# Reading a nanobody interface with MopA

The target is the bacterial molybdenum-pterin-binding protein MopA.

Target sequence: MSQPPVLRLRIVFPGHGMVGPGKAELLRRISETGSIAAAGRAMGMSYKRAWQLVDTMNAMFGEPVVISTRGGTKGGGAEVTDTGRAVLDAYAGAVAAAEKASAAEVARMADLLGDMSGGK

Starting nanobody, numbered sequentially rather than by an antibody scheme: QVQLVESGGGLVQPGGRLRLSCAASGFTGSDGVMQWYRQSPGTERELVAAILLRWGIIDYGDSVKGRFTISRDNAKTTVYLEMNSLKPEDTATYYCSAMTKDGDYWGRGTQVTVSS

A model of the two together, with the target as the first chain:
Amino acid sequence: MSQPPVLRLRIVFPGHGMVGPGKAELLRRISETGSIAAAGRAMGMSYKRAWQLVDTMNAMFGEPVVISTRGGTKGGGAEVTDTGRAVLDAYAGAVAAAEKASAAEVARMADLLGDMSGGK
Amino acid sequence: QVQLVESGGGLVQPGGRLRLSCAASGFTGSDGVMQWYRQSPGTERELVAAILLRWGIIDYGDSVKGRFTISRDNAKTTVYLEMNSLKPEDTATYYCSAMTKDGDYWGRGTQVTVSS
Repeated sequence: MSQPPVLRLRIVFPGHGMVGPGKAELLRRISETGSIAAAGRAMGMSYKRAWQLVDTMNAMFGEPVVISTRGGTKGGGAEVTDTGRAVLDAYAGAVAAAEKASAAEVARMADLLGDMSGGK
Repeated sequence: QVQLVESGGGLVQPGGRLRLSCAASGFTGSDGVMQWYRQSPGTERELVAAILLRWGIIDYGDSVKGRFTISRDNAKTTVYLEMNSLKPEDTATYYCSAMTKDGDYWGRGTQVTVSS
């Protein structure tokens, strides 16, 4: 069966920056793993790119979205703040709403796609 | 011009400890990340530890977590790597790196050899 179309949403806040699928996925994976390095590896992303996205997001919002894990772990770590969770939830909601609202037009474009195979 | 100079490497027995230093000069910002990487012959360069300078966020590679500690001198752009419970597989050239919005910088490296 063919894979369904994928909507990749980029939300631009003029003067502040943008949130797209990469920043959202990185934030979600940091929430899951507690580590910027682990989150980046899971995405096939260099550590440099991962930390730059974190730095950008922390500077973009009124409060940091990622902070150090507090206290008793000697292995370091990162955690997503309430602000970071709110951003992640809002982005997921925006994508879901866009997917629902655009479904008919996306289906129309899908009907116009060319044949992937050379056979009948 | 940013320059990074590593020091503190050497020969140590298994179970031993070493402290590496990375002195930065020409580095004037508090932004970016300072990192330790290592590489053994025939292997890819591996992240050992990192600290995001503005946010104080610290990360470690899985193989060194719990044994190594990265720290910095808050008054200077000097970064340390305290290495405890050293194992033969920690033998490598250790590189300091600074990655900033203006560029990426690497030191020449310092050799750490863990052998009896």

All structures and outcomes here are model predictions, and none has been tested experimentally.

## CDR1 and CDR2

The binder's G29, in CDR1, has no steady target contact, while I58, in CDR2, rests on the target's G76 and bonds backbone to backbone with G77. Is G29F with I58L a gain or a loss for binding?

Seemingly neither: the prediction is a wash, and the starting design stays. F29 finds no partner, and L58 trades the old contacts for a backbone hydrogen bond to the target's S68. The binder's D62 loses its salt bridge to the target's R41, but W55 gains packing, so the changes may offset one another.

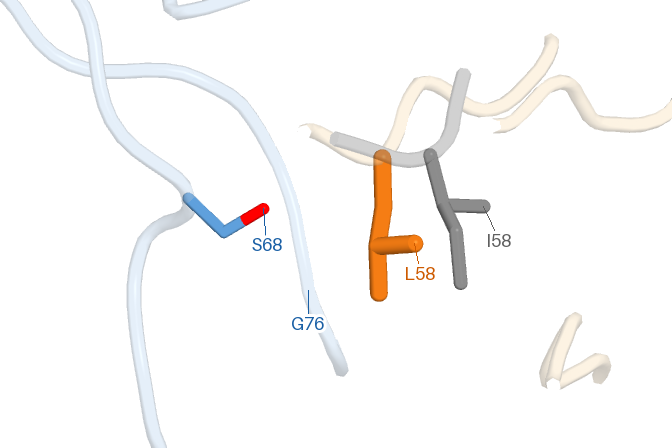
I58L near the target's S68 and G76, with the old side chain gray, the new one orange and target residues blue. Only one of the repeated predictions is pictured each time, with dashes for its possible hydrogen bonds; the discussion ignores those that don't recur across predictions.

R54, in the binder's CDR2, only grazes the target's D55. What happens to affinity when R54K is introduced?

Predicted affinity holds steady, and the substitution is dropped. Lysine also grazes D55 and keeps the positive charge, which probably explains the similarity.

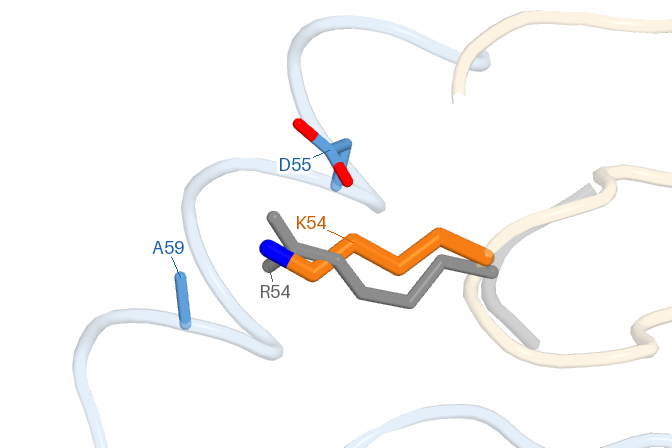
R54K with the target's D55 and A59.

## Around the target's Y47, K48 and W51

K101, in the binder's CDR3, makes no lasting contact with the target. True or false: K101Y would boost affinity.

True, predicted affinity goes up, and this becomes the best design so far. Y101 lies against the target's W51, Q52 and D55 and hydrogen-bonds to D55, while the binder's T100 gains a backbone hydrogen bond to the target's K48. Tyrosine likely suits this mixed surface by offering both a ring and a hydroxyl.

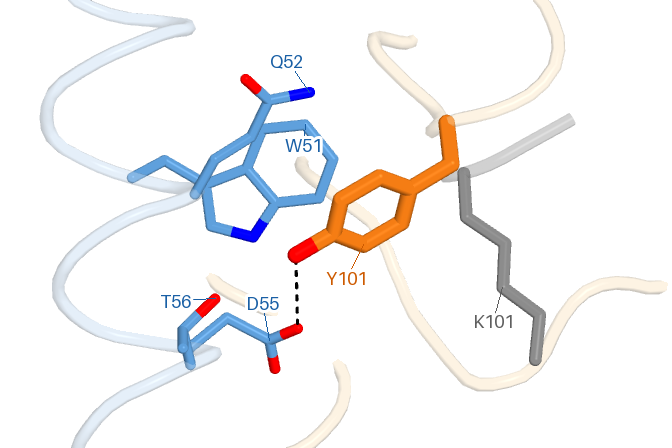
K101Y with the target's W51, Q52, D55 and T56.

The binder's A50, in CDR2, sits against the target's Y47. What's the verdict on A50F?

Unfavorable, with far weaker predicted binding, so A50 stays. The variant cannot be placed reliably on the target. Alanine already reaches Y47, so there is probably no room for a ring.

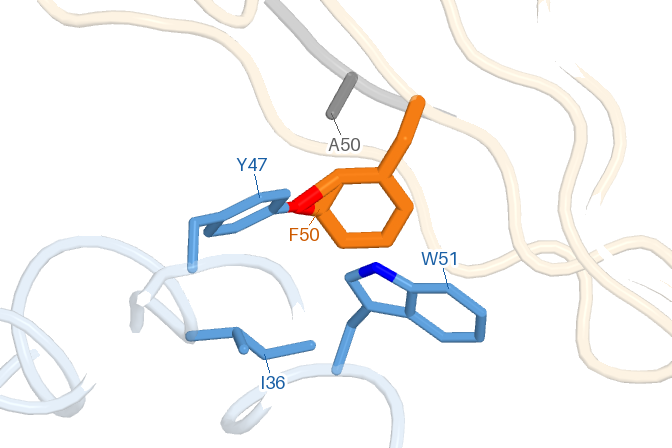
A50F with the target's I36, Y47 and W51.

T100, in the binder's CDR3, hydrogen-bonds through the backbone to the target's K48. Is T100W a gain or a loss?

The model points to a large loss, and T100 is retained. W100 merely brushes K48, the binder's Y101 leaves the target's W51, and a salt bridge now present between binder R54 and target D55 breaks. The bulky indole may unsettle the loop.

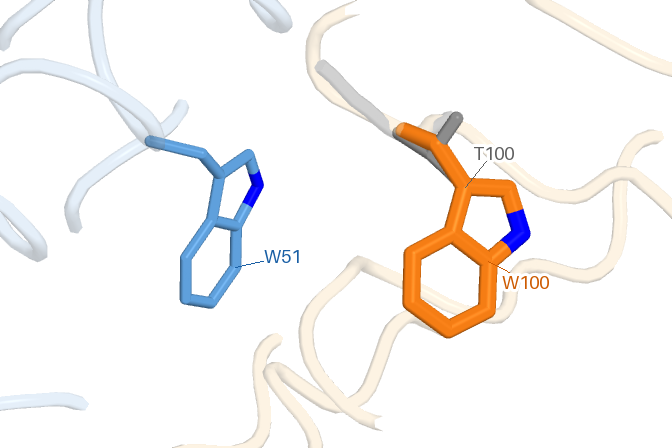
T100W with the target's W51.

The binder's V33, in CDR1, touches the target's W51, as does Y101, which also reaches Q52 and D55. What happens to affinity with V33S and Y101S together?

Predicted affinity falls, and neither is kept. S33 still touches W51 and adds a hydrogen bond to it, but S101 has no steady contact. Losing the tyrosine's broad surface is a plausible cause, though the pair cannot be separated.

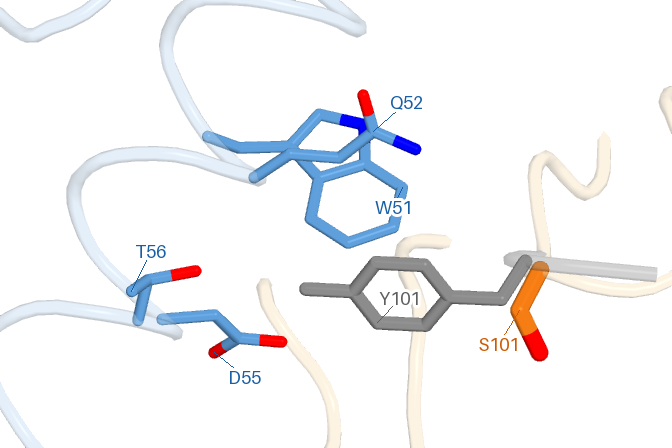
Y101S with the target's W51, Q52, D55 and T56.

Again the binder has A50 against the target's Y47, and Y101 against W51, Q52 and D55. True or false: A50I with Y101N would boost affinity.

False; modelled affinity goes down, and both are discarded. I50 loses Y47, N101 manages only a hydrogen bond to Q52, and the binder's D59 lets go of the target's backbone at I36 and A37. Crowding at 50, the missing ring at 101, or both could be responsible.

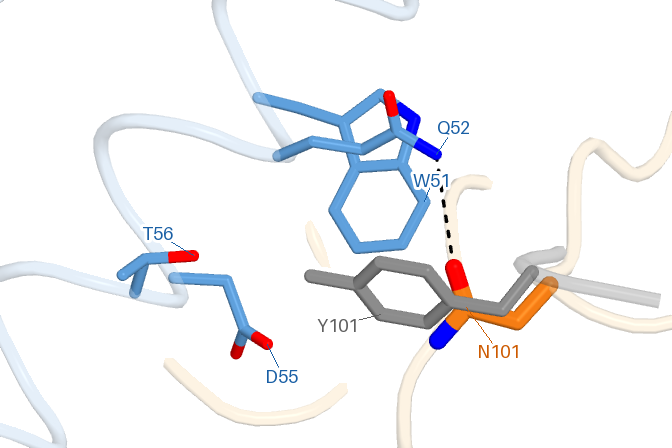
Y101N with the target's W51, Q52, D55 and T56.

The binder's L52, in CDR2, leans on the target's W51, and T100 has its backbone bond to K48. What's the verdict on L52F with T100E?

Favorable: predicted binding improves, and both join the best design so far. F52 spans the target's I36, Y47, W51 and V54, a hydrophobic patch well suited to an aromatic ring. E100 keeps the backbone bond, with no salt bridge appearing. The wider packing is the more visible explanation, but neither substitution is tried alone.

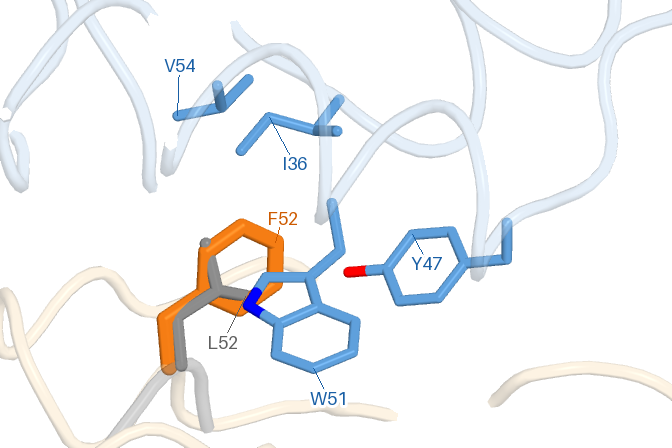
L52F with the target's I36, Y47, W51 and V54.

## CDR2 and the rim of the interface

The binder's I58 now makes a backbone hydrogen bond to the target's S68. Is I58Y a gain or a loss?

It is a predicted gain, and Y58 is carried forward. Tyrosine preserves that bond and also lays its side chain against S68. The added surface probably outweighs the hydrogen bond lost between binder D59 and target S35.

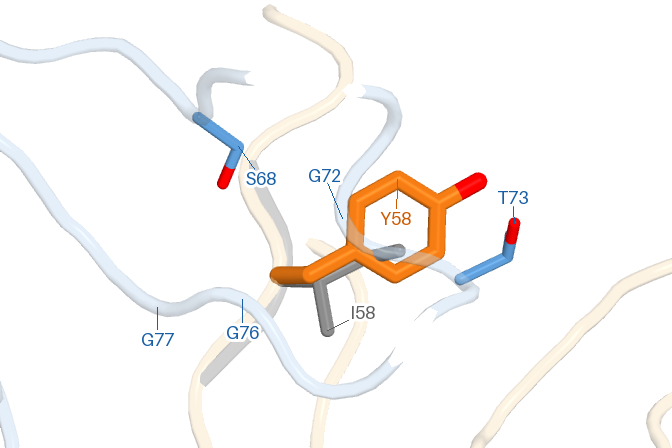
I58Y with the target's S68, G72, T73, G76 and G77.

D31, in the binder's CDR1, is only just in contact with the target's W51. What happens to affinity with D31E?

Computed affinity holds steady, so D31 remains. Glutamate carries the same charge and is equally marginal to W51, apparently giving the interface nothing new.

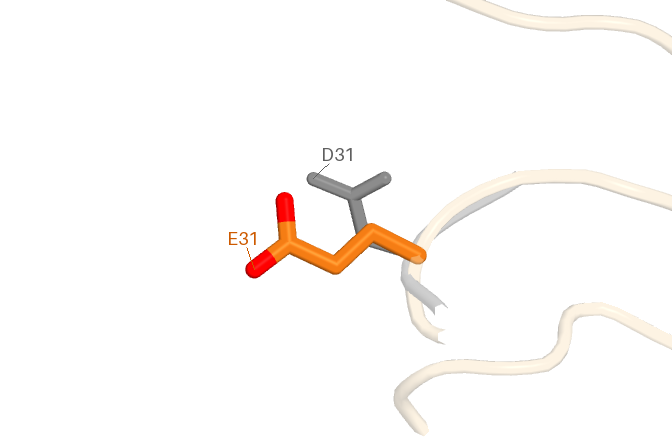
D31E, with no target residue near enough to be drawn.

The binder's D59, in CDR2, hydrogen-bonds to the backbone of the target's I36 and A37 and to Y47, and also nestles against I36 and Y47. True or false: D59L would boost affinity.

False; predicted affinity drops sharply, and D59 stays. No dependable binding arrangement emerges. I36 and A37 lie at the start of a helix, where exposed backbone NH groups welcome a carboxylate. Leucine is similar in size but cannot accept their hydrogen bonds, a likely reason for the loss.

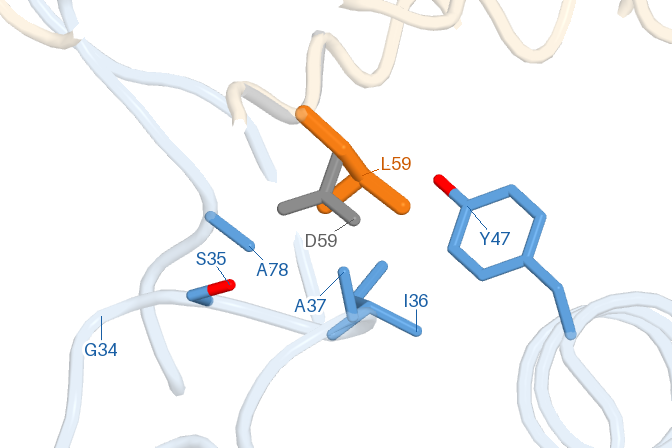
D59L laid onto the earlier design's pose, with the target's G34, S35, I36, A37, Y47 and A78.

The binder's D31 grazes the target's W51, and G103, in CDR3, grazes K48. What's the verdict on D31L with G103W?

Unfavorable, with much weaker expected binding; both are dropped. L31 has no steady contact, W103 still only grazes K48, and the binder's Y58 loses its packing against the target's S68. These modest shifts do not explain so large a fall, though replacing glycine could strain the loop.

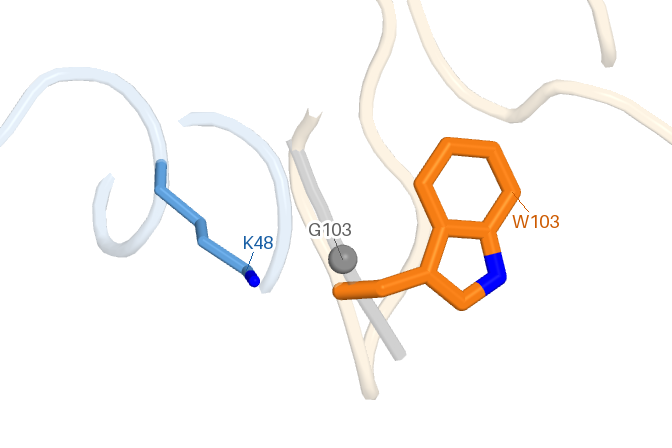
G103W with the target's K48.

In the best design so far, the binder's R54 forms a salt bridge with the target's D55. Is R54D a gain or a loss?

Seemingly a heavy loss: the model cannot settle on a complex, and R54 is kept. Reversing the charge presumably turns attraction to D55 into repulsion.

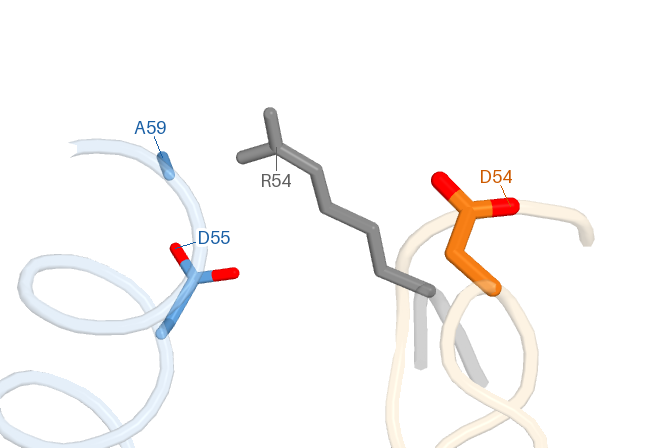
R54D laid onto the earlier design's pose, with the target's D55 and A59.

Starting from the same salt bridge to the target's D55, what happens to affinity with the binder substitution R54W?

Predicted affinity falls steeply, so arginine stays. W54 finds no steady partner, the binder shifts, and its Y58 no longer lies against the target's S68. With lysine tolerated earlier, and aspartate and tryptophan both costly, the position appears to favor positive charge.

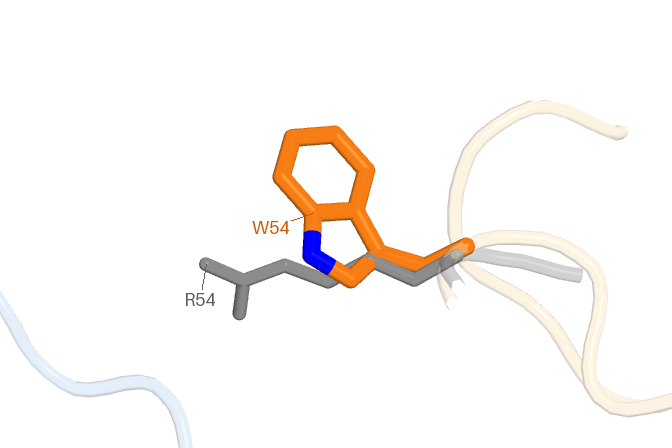
R54W with the old binder laid onto the new pose, and no target residue near enough to be drawn.

The binder's A50 still abuts the target's Y47. True or false: A50K would boost affinity.

False; expected affinity goes far down, and A50 remains. The model gives no trustworthy placement. Lysine probably brings both excess length and a buried charge, and every larger residue tried here belongs to a poorer variant.

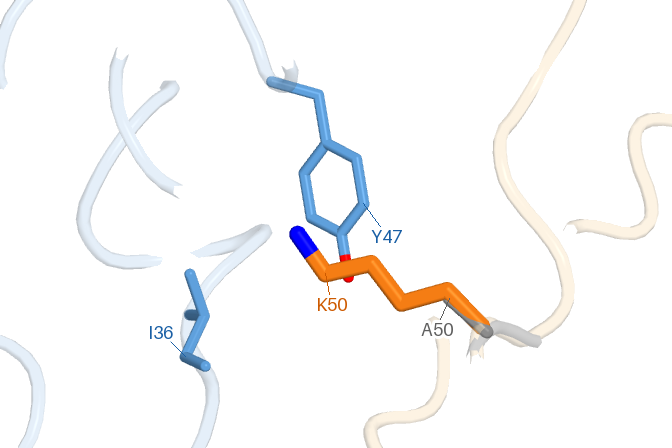
A50K laid onto the earlier design's pose, with the target's I36 and Y47.

The binder's G32, in CDR1, skims the target's W51, while D59 holds I36, A37 and Y47. What's the verdict on G32F with D59V?

Unfavorable, with far weaker predicted binding and no reliable complex; neither is adopted. Valine, like leucine, lacks the carboxylate, which could account for the result alone. The effect of F32 remains unknown.

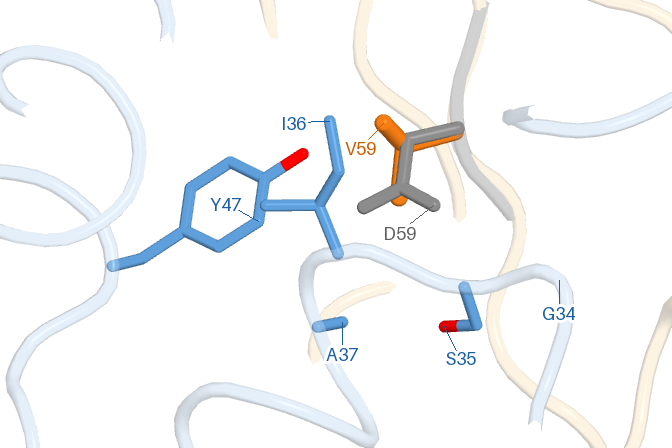
D59V laid onto the earlier design's pose, with the target's G34, S35, I36, A37 and Y47.

The binder's Y58 bonds to and rests on the target's S68, next to D59 with its bonds to I36, A37 and Y47. Is Y58R with D59A a gain or a loss?

The prediction is a large loss, again without a convincing placement, and both are set aside. Alanine cannot replace the aspartate's hydrogen bonds, which fits the other results at 59, but R58 may contribute too.

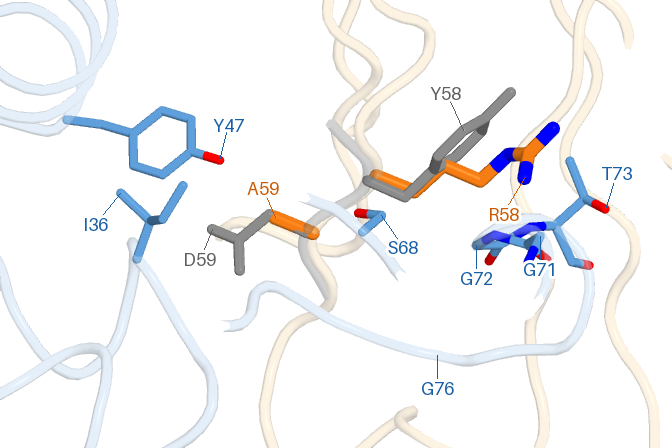
D59A and Y58R laid onto the earlier design's pose, with the target's I36, Y47, S68, G71, G72, T73 and G76.

The binder's G32 lightly touches the target's W51, and D104, in CDR3, forms a salt bridge with K48. What happens to affinity with G32P and D104E?

Predicted affinity falls, and neither is kept. Both new residues lack steady target contacts, so the salt bridge is gone despite the conserved charge. Glutamate's extra length may misplace its carboxylate, or proline may distort CDR1.

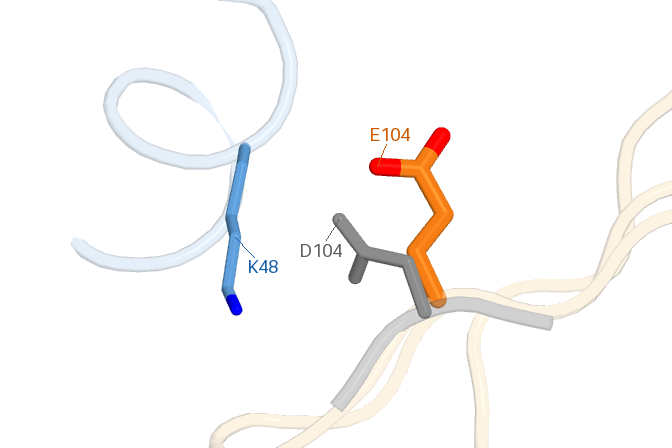
D104E with the target's K48.

## What MopA wants from a binder

The best design overall carries L52F, I58Y, T100E and K101Y. Its interface is modelled with confidence, and its predicted binding is far better than the starting design's.

Final sequence: QVQLVESGGGLVQPGGRLRLSCAASGFTGSDGVMQWYRQSPGTERELVAAIFLRWGIYDYGDSVKGRFTISRDNAKTTVYLEMNSLKPEDTATYYCSAMEYDGDYWGRGTQVTVSS

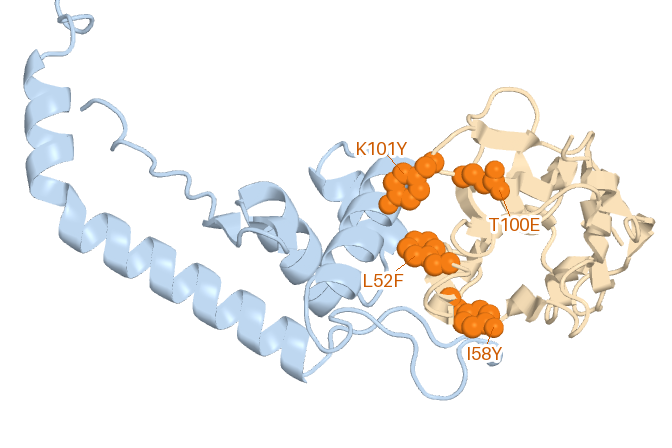
The final complex, with the target pale blue, the binder pale orange and side chains that differ from the start as orange spheres.

The predictions favor aromatic binder residues at three sites: F52 on the target's I36, Y47, W51 and V54; Y101 on W51 and Q52, with a hydrogen bond to D55; and Y58 against S68. They also favor specific polar partners: aspartate at binder position 59 for the target's I36 and A37 backbone, a positive residue at 54 facing the target's D55, and, less certainly, aspartate at 104 for K48. The binder's W55, I57 and M99 add packing and D62 pairs with the target's R41, though none of these is varied.

The predictions argue against enlarging the binder's A50, stripping the carboxylate from 59, putting aspartate or tryptophan at 54, or placing tryptophan at 100. No variant with a CDR1 substitution brings a predicted gain. Added bulk seems to help only where the target offers a surface to receive it and the neighboring polar anchors largely survive.